# Nanobody variants against Bacillota shikimate kinase

Target, shikimate kinase from Bacillota: MKNIILIGMPASGKSTAGVLLAKTVGYGFIDSDLLIQNQQKRLLCEIIEREGAEKFIEIEENVNGALWAERCVVATGGSVVYGERAMKHLKELGTVVYLELSLAEVERRLKNIARRGVVMRRQGETLAELYAERAPLYEKYADATVACDGLGLEETVRAIAAAVGL

Starting nanobody (VHH), numbered sequentially along the chain: QVQLVESGGALVQPGGSLRLSCAASGFTLRYYTMRWYRQAPGKEREWVAGITSRTRYTSYEDSVEGRFTISRDDARNTVYLQMNSLKPEDTAVYYCAAVAYVGDLGEVDYWGQGTQVTVSS

Predicted starting complex, target first:
Amino acid sequence: MKNIILIGMPASGKSTAGVLLAKTVGYGFIDSDLLIQNQQKRLLCEIIEREGAEKFIEIEENVNGALWAERCVVATGGSVVYGERAMKHLKELGTVVYLELSLAEVERRLKNIARRGVVMRRQGETLAELYAERAPLYEKYADATVACDGLGLEETVRAIAAAVGL
Amino acid sequence: QVQLVESGGALVQPGGSLRLSCAASGFTLRYYTMRWYRQAPGKEREWVAGITSRTRYTSYEDSVEGRFTISRDDARNTVYLQMNSLKPEDTAVYYCAAVAYVGDLGEVDYWGQGTQVTVSS
Repeated sequence: MKNIILIGMPASGKSTAGVLLAKTVGYGFIDSDLLIQNQQKRLLCEIIEREGAEKFIEIEENVNGALWAERCVVATGGSVVYGERAMKHLKELGTVVYLELSLAEVERRLKNIARRGVVMRRQGETLAELYAERAPLYEKYADATVACDGLGLEETVRAIAAAVGL
Repeated sequence: QVQLVESGGALVQPGGSLRLSCAASGFTLRYYTMRWYRQAPGKEREWVAGITSRTRYTSYEDSVEGRFTISRDDARNTVYLQMNSLKPEDTAVYYCAAVAYVGDLGEVDYWGQGTQVTVSS
């Protein structure tokens, strides 16, 4: 059986829905951000702060591009889609499912997020730019799309399972 | 050693045009969304325009849309703001900023020092 690879914006439920989906269908679960943190022995934010965005993208691409799994749900980081080599590998490894949220829904779910080193009253512009940067890439790489606006956790899990024929 | 340096600010009459430049050194713009902000006397800093790194998606504050154009030249490590049909309310110090969108963070990483634009008859 092919793996299920989850991509999407922050707050789309990749990790939480991913864990519950894995339990429901009898699959394993992998969080590739945790693989990065285990390999680097640092938090993602520490890597970005100390080494910058270019190095983090390289690390993320290498970890996801070397990932091997069977019968797993794989939750990915939001920026994994910046790595073409990683995404090619993940598409060979399993079915890529985009957990789609509208920009408004992302903003609603992320309300009051404190970001390290930033407190700007223009957080809305930040999310709009992030969404504009990433949504076309999620759409490009997705094998299936699940519209998650208004769905709770269990509804999201059922929608993912349906989208991949489970 | 990382710097963003704005230039091109000047005194101009209403209806005039200016082109601002922002040159980066110590890092490459390729992975950064670039933004322009402005701060008028006695006011808080306000977002003006942005351009993303990979999709080149541009966005503008309502009062400048149609008059201002943001662009980038990653080979020259520079971002531009072409300002046309300038009005007195555009008078401000203009700042460029760089934002890396990695992981789930989108914080402003670097600020420029600013360049003064004055629109006065």

All structures and outcomes here are computed predictions, and no affinity has been measured.

1. Y31K comes out behind the starting sequence in the prediction and is dropped. It replaces an aromatic ring in CDR1 with a flexible, positively charged side chain. Neither sequence is placed reliably on the target, so contacts cannot explain the difference.

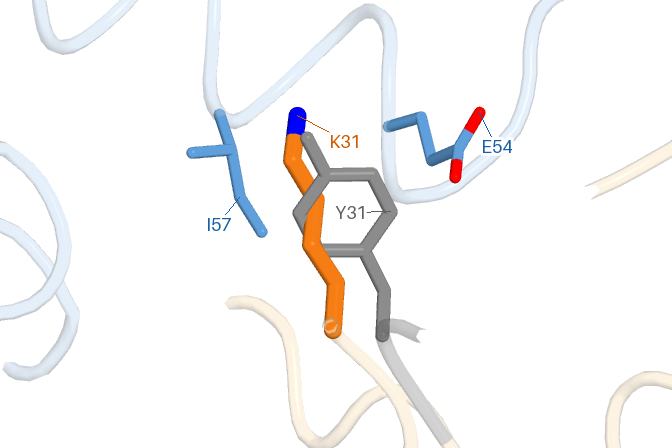
Y31K near target E54 and I57, with the old side chain in gray, the new one in orange and target residues in blue. Each close-up shows one of several predicted models, with close polar atoms joined by dashes; the text follows the consensus of the predictions, so the two can differ.

2. With Y101F+E107I, predicted affinity rises, and this design becomes the parent sequence. The nanobody now has a defined binding mode: in CDR3, F101 packs against target L130 and hydrogen-bonds through its backbone to target R134, while I107 grazes target I48. Shedding a hydroxyl and a charge may suit these nonpolar neighbors, though neither mutation can be credited alone.

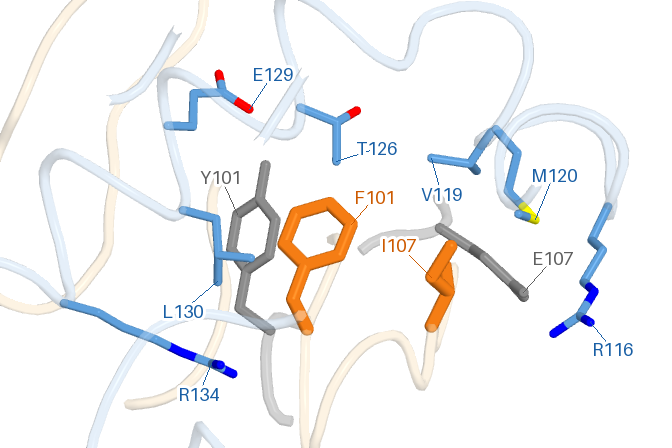
Y101F+E107I with target R116, V119, M120, T126, E129, L130 and R134.

3. Y32I is disfavored by the calculation. In the parent sequence, this CDR1 tyrosine rests on target A53. With isoleucine there is no dependable pose, perhaps because a shorter, branched side chain cannot replace the ring's broad surface.

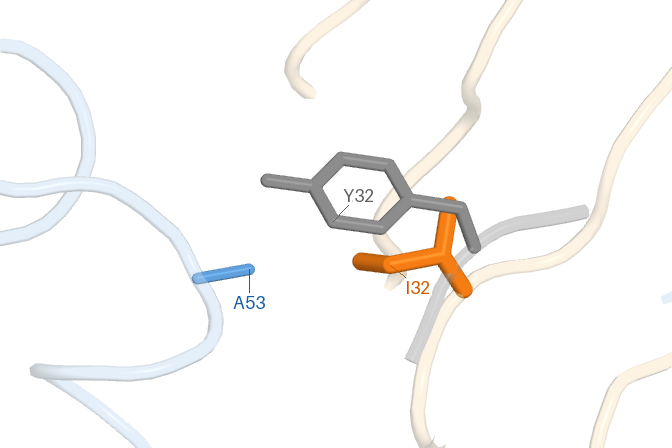
Y32I beside target A53.

4. V99E+G103S makes predicted affinity fall sharply, leaving the complex uncertain. Both positions are in CDR3, where V99 has no consistent target contact and the G103 backbone hydrogen-bonds to target S79 and R134. Serine could crowd that close approach, or the new charge could disturb the loop.

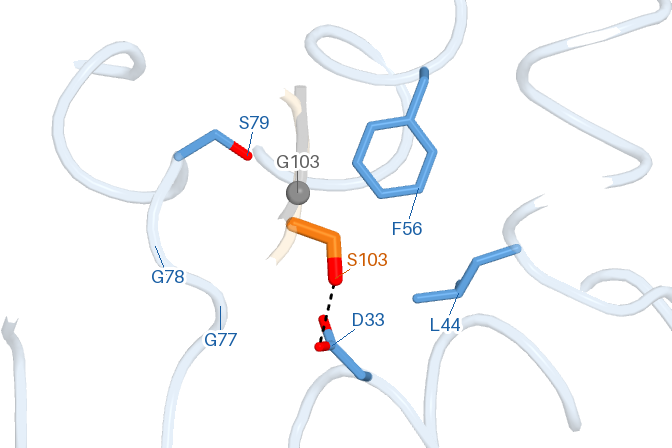
G103S among target D33, L44, F56, G77, G78 and S79.

5. T55L+F101L is predicted to be very harmful. In the parent sequence, T55 in CDR2 hydrogen-bonds to the backbone of target A132 and packs against target E133 and P136, while F101 lies on target L130. The leucines remove both a hydroxyl and an aromatic ring, and either loss could explain why no reliable pose remains.

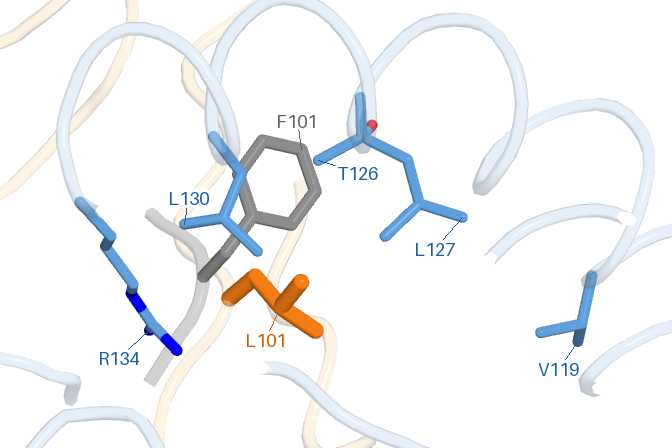
F101L with target V119, T126, L127, L130 and R134.

6. Y57F comes out behind in the prediction. The CDR2 tyrosine packs against target E129 and A132, whereas the phenylalanine design cannot be placed with confidence. Only the hydroxyl differs, which suggests that it matters, although the contacts show no hydrogen bond to explain why.

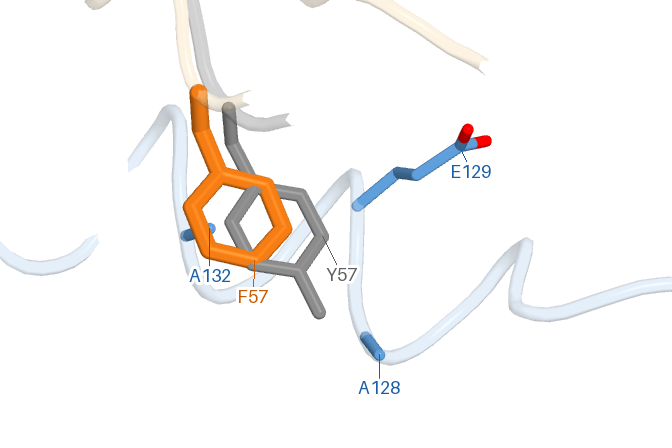
Y57F beside target A128, E129 and A132.

7. Predicted affinity falls with Y32L. The CDR1 ring that sits on target A53 is removed, and the pose again becomes uncertain. Since leucine and isoleucine both lose ground, hydrophobicity alone seems insufficient here.

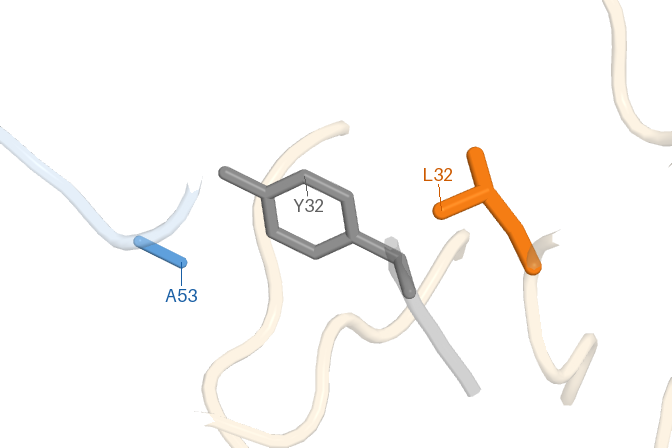
Y32L beside target A53.

8. S53P is strongly favored by the calculation and joins the parent sequence. In CDR2, the serine's hydrogen bond to target E133 gives way to proline packing on the same residue. Binder T52 and T55 now hydrogen-bond to that glutamate, T55 through both backbone and side chain. In exchange, T55 loses its packing on target E133 and its bond to the target A132 backbone, and binder T28 loses a backbone bond to target E54. Proline may hold the loop in a shape that presents several donors to target E133.

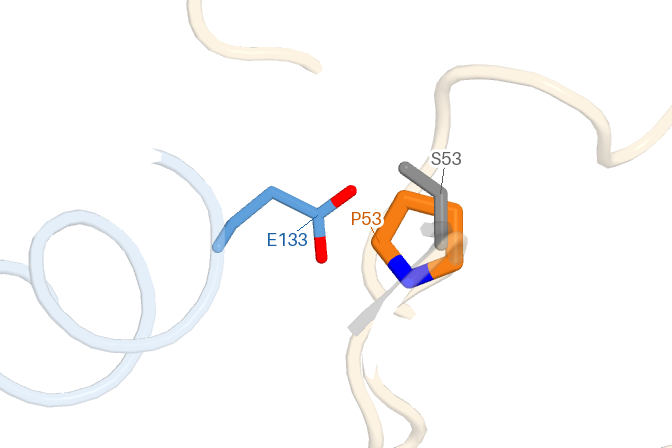
S53P beside target E133.

9. Y31I leaves predicted affinity essentially unchanged, so the parent sequence stays as it is. Isoleucine keeps the tyrosine's packing on target E54 and I57 and adds target A53. Elsewhere, binder T55 regains packing on target E133, and binder L105 loses it on target P10. This CDR1 position apparently does not need a ring.

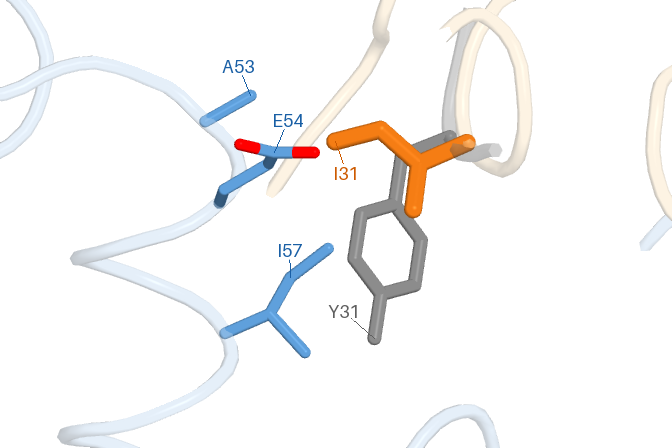
Y31I with target A53, E54 and I57.

10. S59N+G106Y comes out far behind in the prediction. In the parent sequence, S59 in CDR2 hydrogen-bonds to target E129, and G106 in CDR3 skims target I48. The mutated nanobody docks differently, with N59 bonding to target E49 and Y106 lying on target M120 and R121. The added bulk may not fit the earlier arrangement.

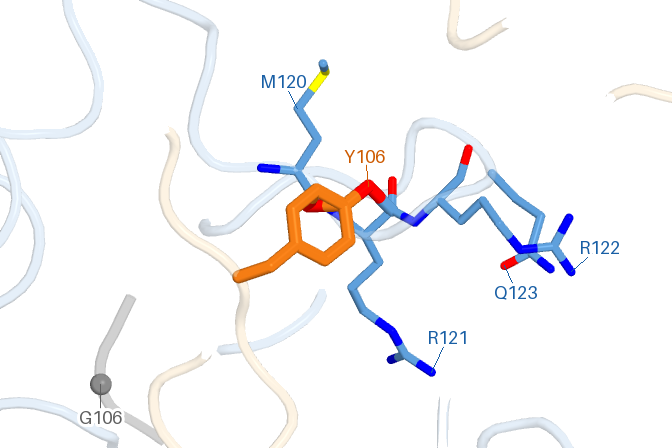
G106Y near target M120, R121, R122 and Q123, with the old binder superposed on the new pose.

11. D104I causes a large fall in predicted affinity. This CDR3 aspartate forms a salt bridge with target K14, hydrogen-bonds to the target G78 backbone and packs against target P10. Isoleucine instead meets target L110 and I113 in a shifted pose, where binder G103 loses both backbone bonds and binder V102 leaves target I57. The carboxylate appears to anchor the loop, despite the like charge of nearby target D33.

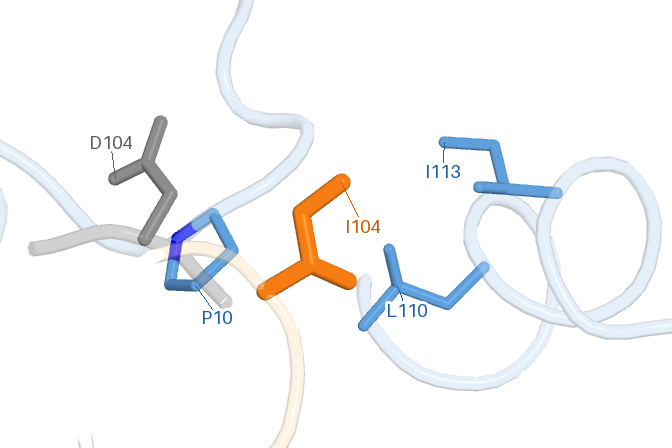
D104I with target P10, L110 and I113, the old binder overlaid on the new pose.

12. Y31I+V102L is predicted to be helpful, and both mutations enter the parent sequence. I31 again adds target A53 to its contacts. In CDR3, L102 meets the same target residues as valine: I48, A53, F56 and I57. Binder T55 recovers its bond to the target A132 backbone and its packing on target E133, while binder D104 is no longer close to target D33 and binder L105 leaves target P10. Because Y31I alone is neutral, the gain probably comes from the larger leucine filling this hydrophobic patch more fully.

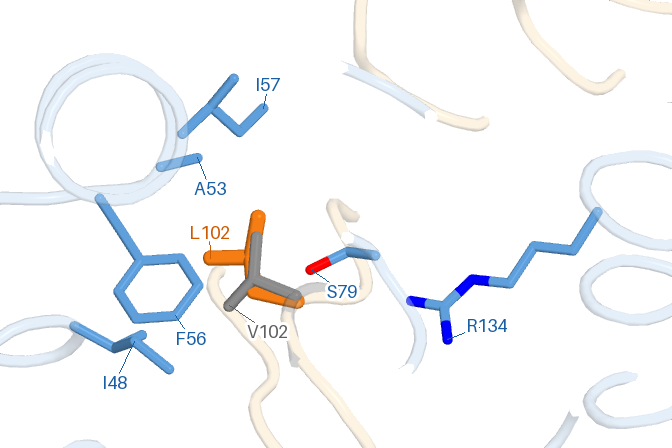
V102L among target I48, A53, F56, I57, S79 and R134.

13. The calculation strongly disfavors T55A+L105E and finds no trustworthy pose. Alanine removes the CDR2 hydroxyl from the bonding network around target A132 and E133. Glutamate adds a charge in CDR3, where L105 only brushes target R116, G117 and V118. The lost hydrogen bonds are a plausible cause, but the two effects are not separated.

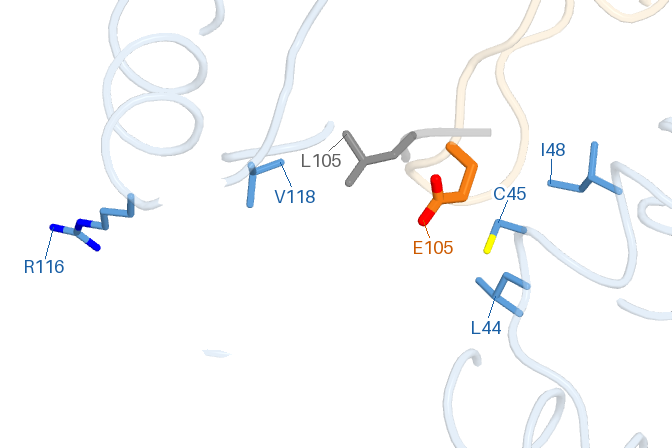
L105E near target L44, C45, I48, R116 and V118.

14. With G103S+I107M, predicted affinity falls steeply and the placement becomes unreliable. In the parent sequence, the G103 backbone bonds to target S79 and R134, and I107 packs against target V118. Both designs containing G103S fare badly, which suggests that CDR3 needs glycine here, though each carries a second mutation.

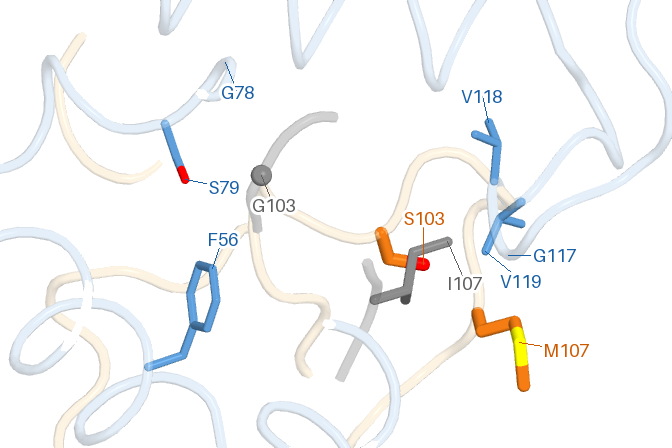
G103S+I107M overlaid on the earlier pose, with target F56, G78, S79, G117, V118 and V119.

15. P53S+V108Y is computed to be unfavorable. Serine trades the proline's packing on target E133 for a hydrogen bond. In CDR3, Y108 keeps the valine's contacts with target G52 and A53 and also reaches target I48. Given design 8, losing proline is the likely cost, and the wider tyrosine contact does not make up for it.

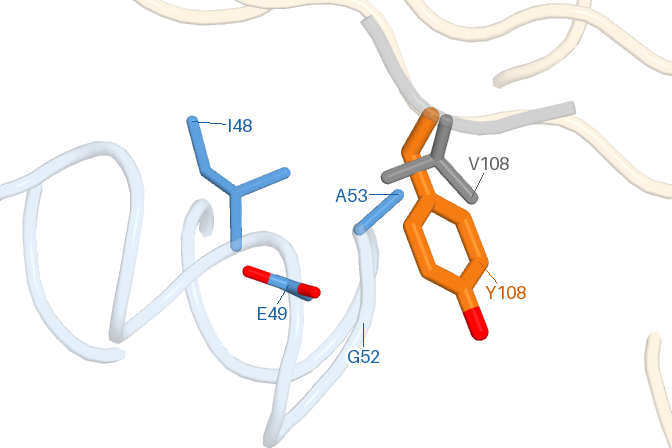
V108Y with target I48, E49, G52 and A53.

16. T55H+L102V lands far behind in the prediction. Histidine gives up the threonine's bonds to target A132 and E133 for a glancing contact with target L137. Binder T52 and R54 also lose their bonds to target E133, and binder Y32 comes off target A53. V102 keeps the leucine's partners, so the disrupted CDR2 network probably matters more, although the smaller side chain may contribute.

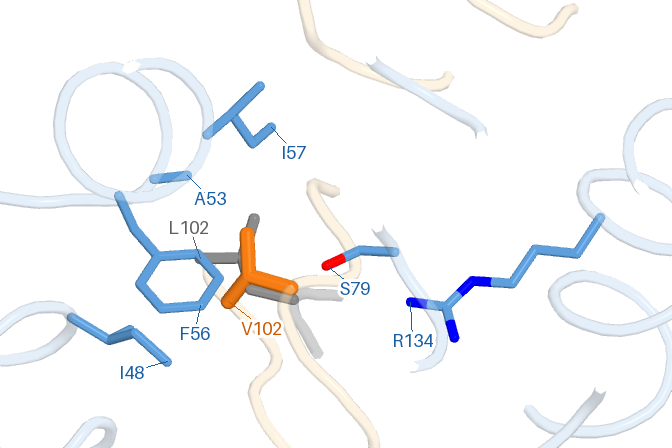
L102V among target I48, A53, F56, I57, S79 and R134.

17. S59Y is predicted to be very harmful. The small CDR2 serine lightly touches target E129, whereas tyrosine packs against target A132 in a shifted pose. Binder T52 loses its packing on target E129, and both it and binder R54 lose their bonds to target E133. The ring seems to displace the loop from its polar partners.

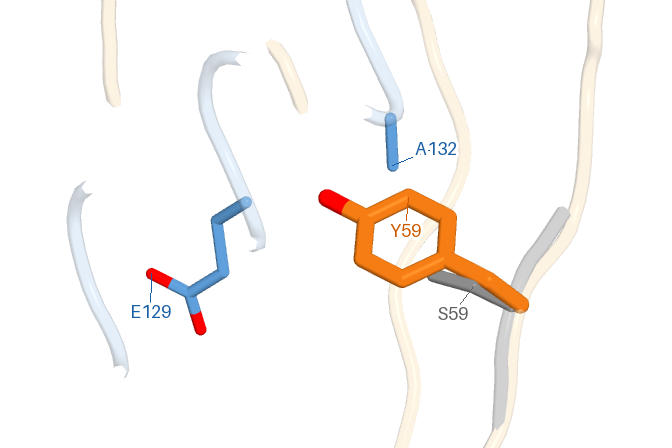
S59Y near target E129 and A132, with the old binder superposed on the new pose.

18. Y32R+T52H is computed to be highly unfavorable, with no well-defined complex. In the parent sequence, Y32 packs against target A53 and E54 and hydrogen-bonds to the latter, while T52 rests on target E129 and bonds to target E133. Arginine might seem suited to an acidic neighbor, but either mutation could spoil a close geometric fit.

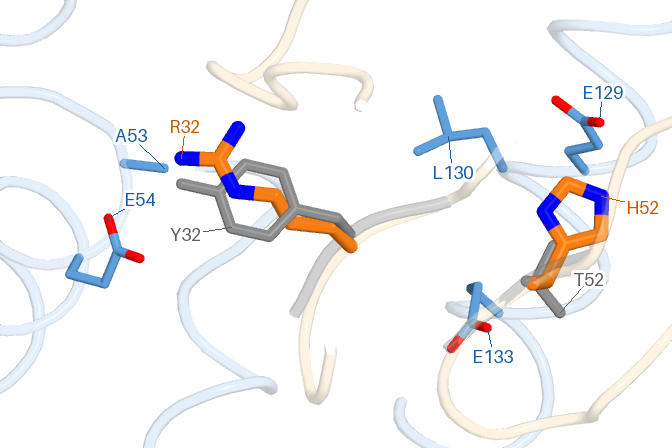
Y32R+T52H overlaid on the earlier pose, with target A53, E54, E129, L130 and E133.

Design 12 is the best overall, carrying Y31I+S53P+Y101F+V102L+E107I. It comes out far ahead of the starting sequence in the prediction, and its interface is modelled with moderate confidence.

Final sequence: QVQLVESGGALVQPGGSLRLSCAASGFTLRIYTMRWYRQAPGKEREWVAGITPRTRYTSYEDSVEGRFTISRDDARNTVYLQMNSLKPEDTAVYYCAAVAFLGDLGIVDYWGQGTQVTVSS

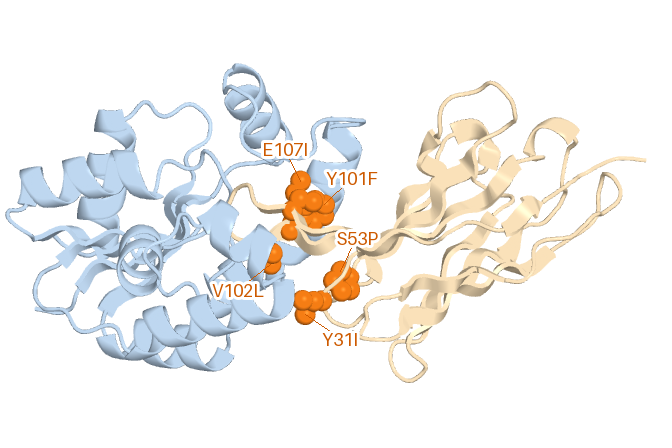
The whole final complex, with the target in pale blue, the binder in pale orange and side chains that differ from the start as orange spheres.

Against this target, the predictions favor a CDR3 that combines nonpolar packing with a polar anchor. Binder L102 covers the target patch of I48, A53, F56 and I57. Binder F101 lies on target T126 and L130, I107 on target V118, and V108 on target G52 and A53. The anchor is binder G103, whose backbone bonds to target S79 and R134, together with D104, whose negative charge pairs with target K14.

In CDR2, they favor proline at 53 and threonines at 52 and 55, which join the binder R54 backbone in bonding to target E133, along with tyrosine at 57 and a small residue at 59. In CDR1, they favor tyrosine at 32 against target A53 and E54, while 31 accepts tyrosine or isoleucine. Binder R35 forms a salt bridge with target E129, and framework W47 packs against target R122 and E125, but neither is varied here.

The predictions argue against a nonpolar replacement for binder D104, aliphatic residues at 32, lysine at 31, phenylalanine at 57 and a bulky ring at 59. Replacing binder T52, T55, G103 or G106 also looks unfavorable, although that evidence comes only from paired mutations.